Student: The target is a polymerase beta nucleotidyltransferase domain-containing protein from Flavobacterium.

Target sequence: MLSKSQLHIIIETLKPYHPKKIGLFGSVARNEENIESDIDILFSLHKPIGLFTLSKIHFELEEKLHRKVDLISENGLNKFIKEKVLKEVRYFYEN

Starting nanobody, numbered sequentially: DVQLVESGGGLVQPGGSLRLSCAASGRTSGIYLSGWFRQAPGKEREFVVAIFKGGIIVDAVSLEGRFTISRDNAKNTVYLQINSLRPEDTAVYYCASTLQRYVDWFDEPEGYDYWGQGTLVTVSS

Modelled complex:
Amino acid sequence: MLSKSQLHIIIETLKPYHPKKIGLFGSVARNEENIESDIDILFSLHKPIGLFTLSKIHFELEEKLHRKVDLISENGLNKFIKEKVLKEVRYFYEN
Amino acid sequence: DVQLVESGGGLVQPGGSLRLSCAASGRTSGIYLSGWFRQAPGKEREFVVAIFKGGIIVDAVSLEGRFTISRDNAKNTVYLQINSLRPEDTAVYYCASTLQRYVDWFDEPEGYDYWGQGTLVTVSS
């Protein structure tokens, strides 16, 4: 479970890049998180961004959330884990 | 075209617990976000907790986890479990929902299109 301020940070940080979907997976999506748990974010955008921009977003999220973040594009999912992640992901933004 | 009806309010003692229900009817399959708000006398309506269609839960940090939302999709019903009740929890509790998939203001009343009539919770000694 995330606080409302954490959820706002995620949405506002990704919003300039025109997200199609934003969701959580991993321990936070399963309500098994603790203070040391990573925040695993799955996203898709209406148009692609480069790795430099992705790194910038990743850094900004970790700074604002004060937690480690796994920021993963749906298009970048390994095909061997894609089915598991997509089954578990919980979206909180779809546009 | 979505109707929401709250129930379960009443008089409780401090330290007690209460479970509120919010039954939805109409176009319930389109509900993307369901939430609970409360309004104490003389105050503005305040966000309590919400659940997204995908199961993500967001709460007001100031409530210290005493308020738990859950959902029964088969019954189109959302629940609010209120624990360790305090006199300051006395309020009318409203459930709300929206069909909008793009909800920037999930913790603001303006983000919700449909509202119940409210159910009163009174906490007294």

Tutor: All structures and binding effects here are computed predictions rather than measurements.

Student: The first trial swaps the binder's Y32→H in CDR1 and D107→S in CDR3. What happens?

Tutor: It ranks worse than the start, which remains the parent, the design being edited. Y32 lies against target F92 and E94 and hydrogen-bonds to Y93's backbone. Binder D107 forms a salt bridge with target K4 and a hydrogen bond with H8. A smaller ring and a lost charge could both hurt, but the variant cannot be placed reliably.

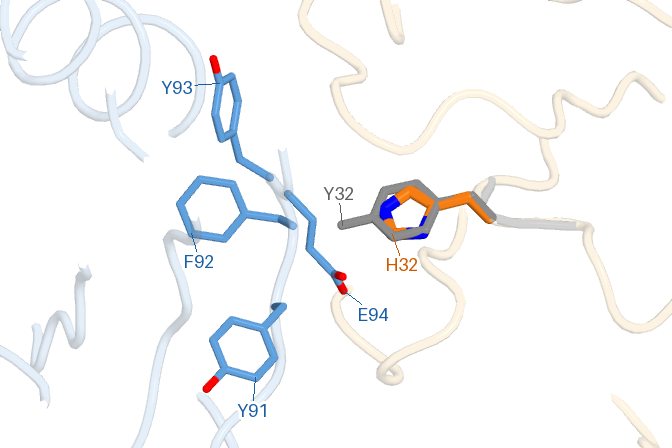
Y32→H overlaid on the parent's pose near target Y91 to E94, with the old side chain gray, the new orange and target residues blue. These views use one predicted model apiece and draw its polar contacts as dashes; only those that persist from model to model count as bonds in the text.

Student: What about Y32→L with D59→P in CDR2?

Tutor: This also ranks worse. Leucine lacks tyrosine's ring and hydroxyl, while proline constrains the backbone where D59 touches target M1. With no dependable pose, either could be responsible.

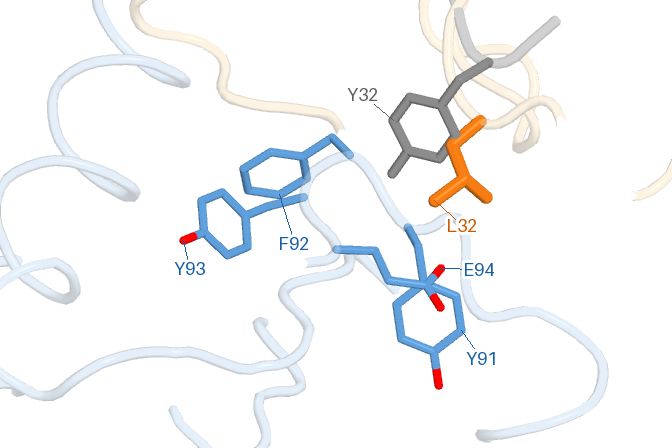
Y32→L beside target Y91, F92, Y93 and E94.

Student: And G54→S in CDR2 with Y102→Q in CDR3?

Tutor: The pair ranks better and becomes the parent. Glycine only grazes target R90 and Y91, whereas serine rests against both and hydrogen-bonds to Y91's backbone. Glutamine keeps tyrosine's packing with target Y93 and N95 and adds a hydrogen bond to N95. Binder Y32 also gains one to target E94. The added polar contacts probably help, though neither swap is isolated.

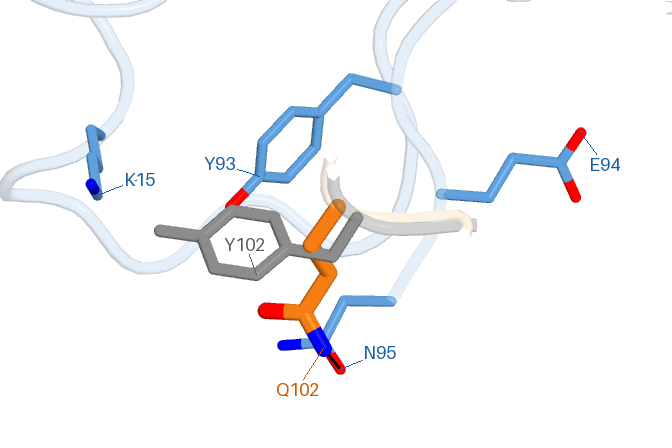
Y102→Q with target K15, Y93, E94 and N95.

Student: How does Q102→A do alone?

Tutor: It ranks better, so alanine is carried forward. It still touches target Y93 and N95, and the hydrogen bond to N95 gives way to a backbone pairing with E94. A small side chain may let the main chains approach, apparently outweighing the loss of backbone bonds from binder I57 and D59 to target L2 and K4.

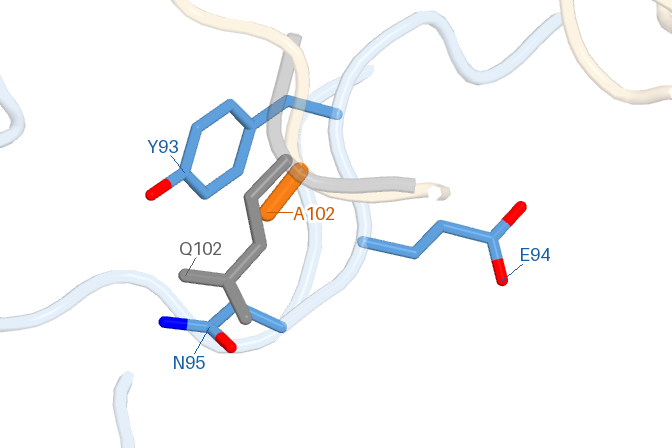
Q102→A against target Y93, E94 and N95.

Student: What does D104→V do in CDR3?

Tutor: It ranks worse. Valine contacts target I11 and K15 and removes a negative charge near E12, but gives up aspartate's salt bridge to K15. Binder F52 also loses target L7. The bridge seems worth more than the added hydrophobic contact.

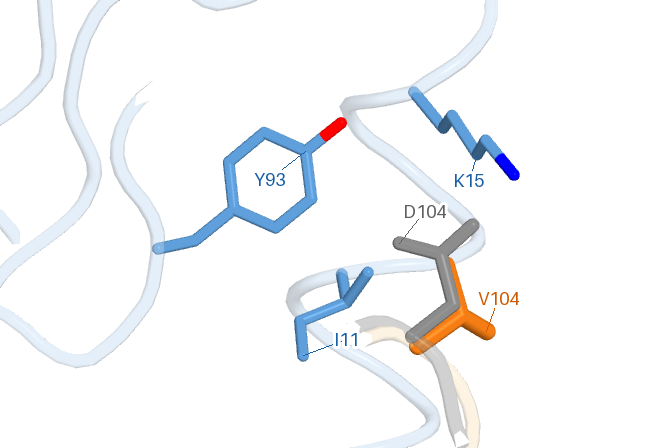
D104→V near target I11, K15 and Y93.

Student: Suppose S54→W comes with D104→H?

Tutor: That ranks far worse, and its placement is uncertain. Tryptophan may be too bulky where serine bonds to the backbone of target Y91, and histidine offers no negative charge to target K15.

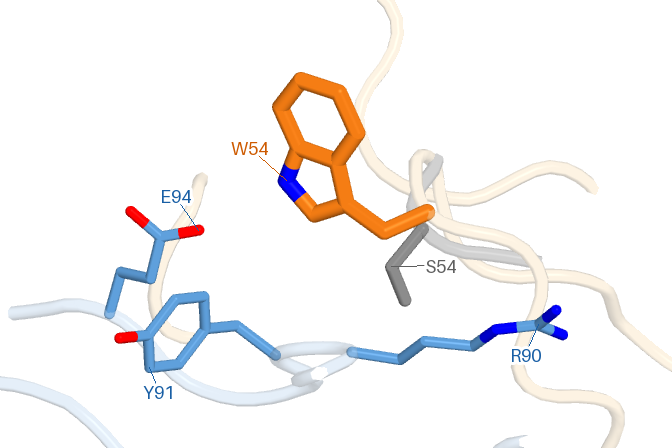
S54→W overlaid on the parent's pose, with target R90, Y91 and E94.

Student: How about I57→K in CDR2 and W105→D in CDR3?

Tutor: Together they rank far better, giving a new parent. Like isoleucine, lysine lies against target M1, and its backbone now bonds to L2. Binder D59 gains backbone bonds to target L2 and K4, and binder framework residue V61 meets target S3. This suggests better seating along the target's N-terminus. Position 105 has no lasting target contact before or after, so contacts cannot explain any contribution from it.

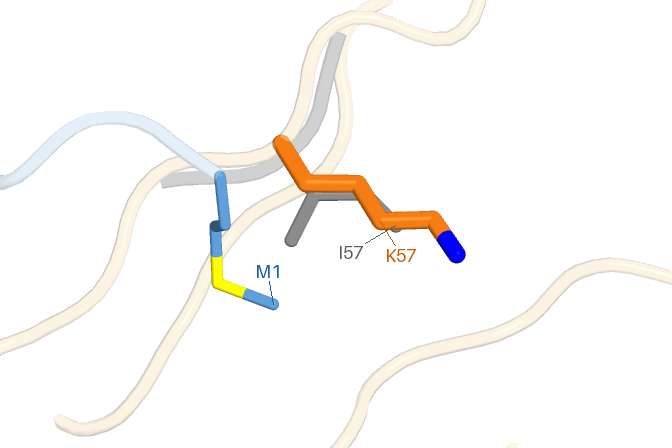
I57→K next to target M1.

Student: On that parent, what comes of Y32→L with V103→E in CDR3?

Tutor: The design ranks far worse. Leucine still touches target E94 but loses F92 and tyrosine's hydrogen bonds. Where valine only brushes target I11 and Y93, glutamate rests on Y93 and bonds to N95. That gain apparently cannot offset the losses, which include CDR2's backbone bonds to target L2.

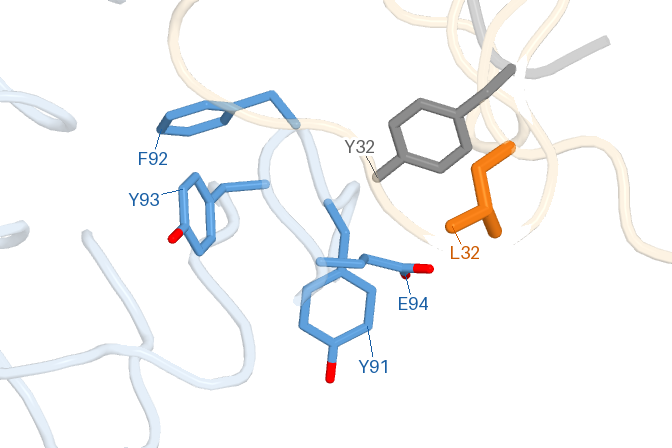
Y32→L facing target Y91 through E94.

Student: And Y32→M with D104→Q?

Tutor: Again it ranks far worse. Methionine merely skims target E94, and glutamine trades the salt bridge to target K15 for faint contacts nearby. Binder R101 and A102 also lose packing with target E94 and Y93, respectively. Flexible, neutral side chains seem poor substitutes here.

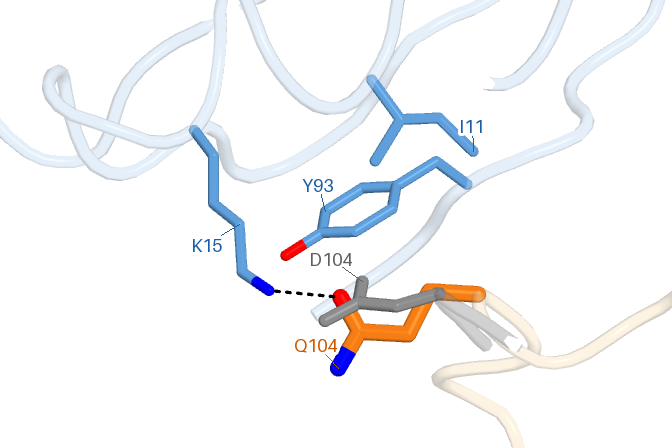
D104→Q among target I11, K15 and Y93.

Student: What happens with K57→F and D107→E?

Tutor: This pair ranks far worse and yields no trustworthy pose. Phenylalanine may fit poorly beside target M1. Glutamate keeps the charge, but its extra length could misalign the bonds to target K4 and H8.

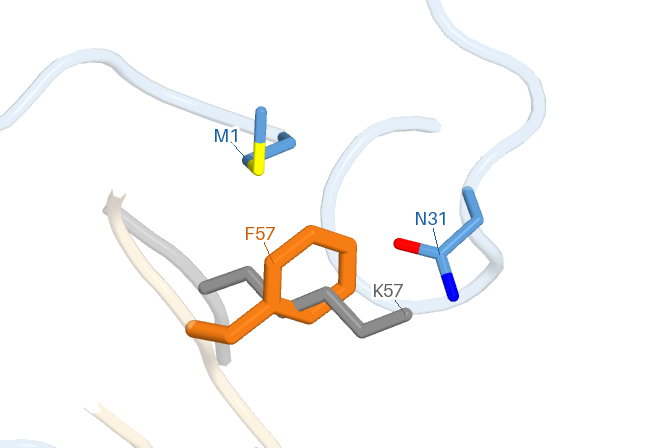
K57→F with target M1 and N31.

Student: Where does D59→N with D104→Y land?

Tutor: It ranks worse than the parent. Asparagine preserves the contact with target M1 and the backbone bonds to L2 and K4. Y104 reaches target H8 and I11, its backbone bonding to H8, but the bridge to K15 disappears. That loss is the likelier cause, given the valine trial.

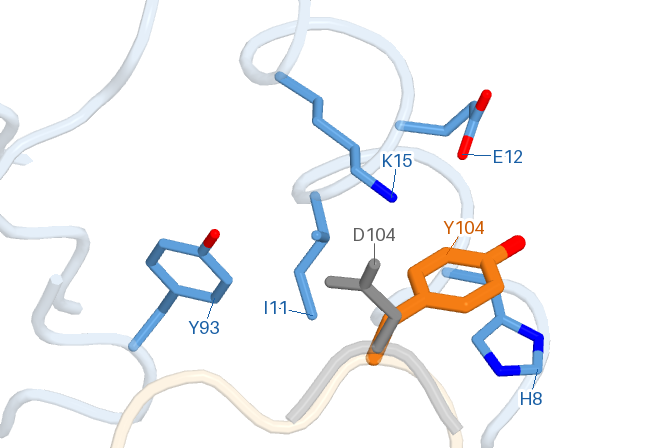
D104→Y amid target H8, I11, E12, K15 and Y93.

Student: What about F106→W alone, in CDR3?

Tutor: That single swap ranks far worse. Phenylalanine nestles against K4, L7, H8 and I11 on the target's helix, while tryptophan misses I11. Binder framework residue F47 also loses target K4, and binder D59 loses its bond to target L2. The larger ring probably shifts the surrounding interface.

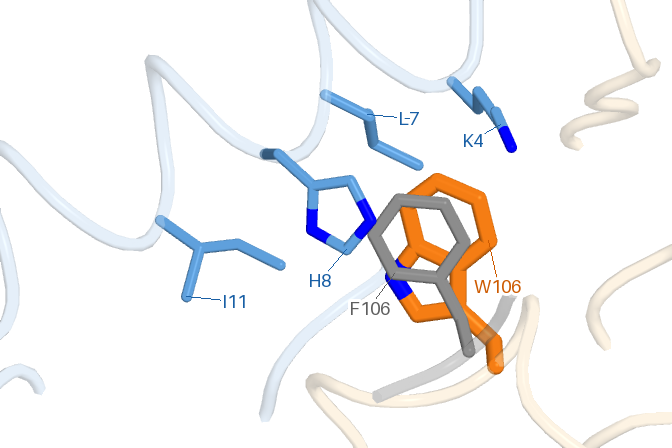
F106→W against target K4, L7, H8 and I11.

Student: And Y32→E with D59→L?

Tutor: The result ranks far worse. Leucine retains aspartate's contacts, including the hydrogen bonds, which need only a backbone. E32 has no stable contact with the target. Losing the ring and putting an acid near target E94 plausibly explains the drop.

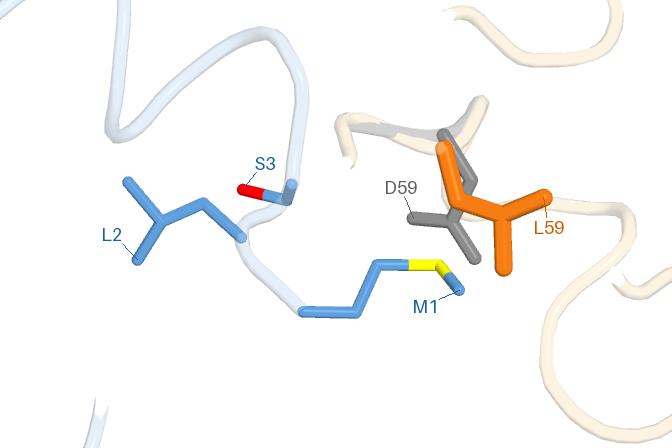
D59→L alongside target M1, L2 and S3.

Student: How does Y32→L fare with K57→T?

Tutor: It ranks far worse too. Leucine again keeps only target E94, and threonine scarcely reaches target M1 and L2, losing the backbone bond. Binder D59 lets go of those same residues. Extra packing by binder S54 and I56 does not appear to compensate.

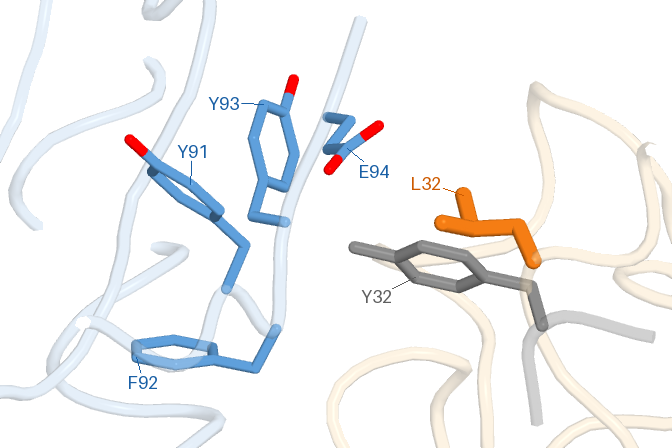
Y32→L near target Y91, F92, Y93 and E94.

Student: What of F52→T in CDR2 with F106→Y?

Tutor: They rank far worse, with no reliable placement. F52 spans target L7 and F92, which threonine is probably too small to do. Tyrosine adds a polar hydroxyl to a ring lying by target L7 and I11, which may also be costly.

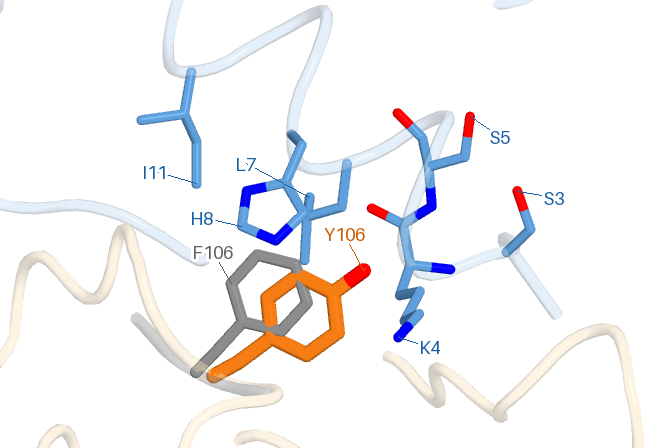
F106→Y overlaid on the parent's pose, near target K4, L7, H8 and I11.

Student: And F52→I with V58→F, both in CDR2?

Tutor: This trial ranks far worse, and its pose is unresolved. Isoleucine is hydrophobic but lacks the flat ring that meets target L7 and F92. Phenylalanine may crowd valine's place against target S3, K4 and L7.

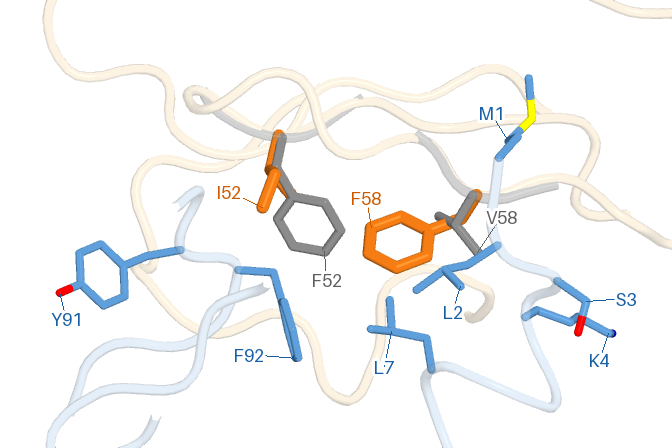
V58→F and F52→I overlaid on the parent's pose, with target M1 to K4, L7, Y91 and F92.

Student: Which design is best overall?

Tutor: The one carrying G54→S, I57→K, Y102→A and W105→D. It ranks far better than the start, and its interface is predicted with confidence.

Its sequence: DVQLVESGGGLVQPGGSLRLSCAASGRTSGIYLSGWFRQAPGKEREFVVAIFKSGIKVDAVSLEGRFTISRDNAKNTVYLQINSLRPEDTAVYYCASTLQRAVDDFDEPEGYDYWGQGTLVTVSS

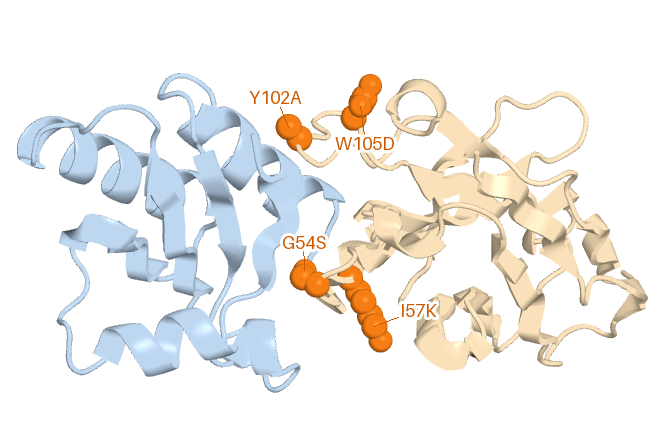
The final complex, with the target pale blue, the binder pale orange and side chains that differ from the start as orange spheres.

Student: So what does this target want from a binder?

Tutor: The predictions favor aromatic rings of a particular fit: binder Y32 packing and hydrogen-bonding along target F92 to E94, binder F52 across target L7 and F92, and binder F106 on the helix. Beside these, they favor aspartates at 104 and 107, facing target K15 and K4.

They also favor backbone pairing, between CDR2 and the target's N-terminus and between CDR3 and target E94. Small side chains appear to suit binder positions 54, 58 and 102, while 59 keeps its contacts as asparagine or leucine. Binder K57 and D105 are supported as a pair.

The changes to avoid are replacing Y32, removing the charge at 104 and enlarging F106. Losing the ring at 52 or adding bulk at 54 or 58 also looks unfavorable, though these warnings, like the one for Y32, rest on paired swaps.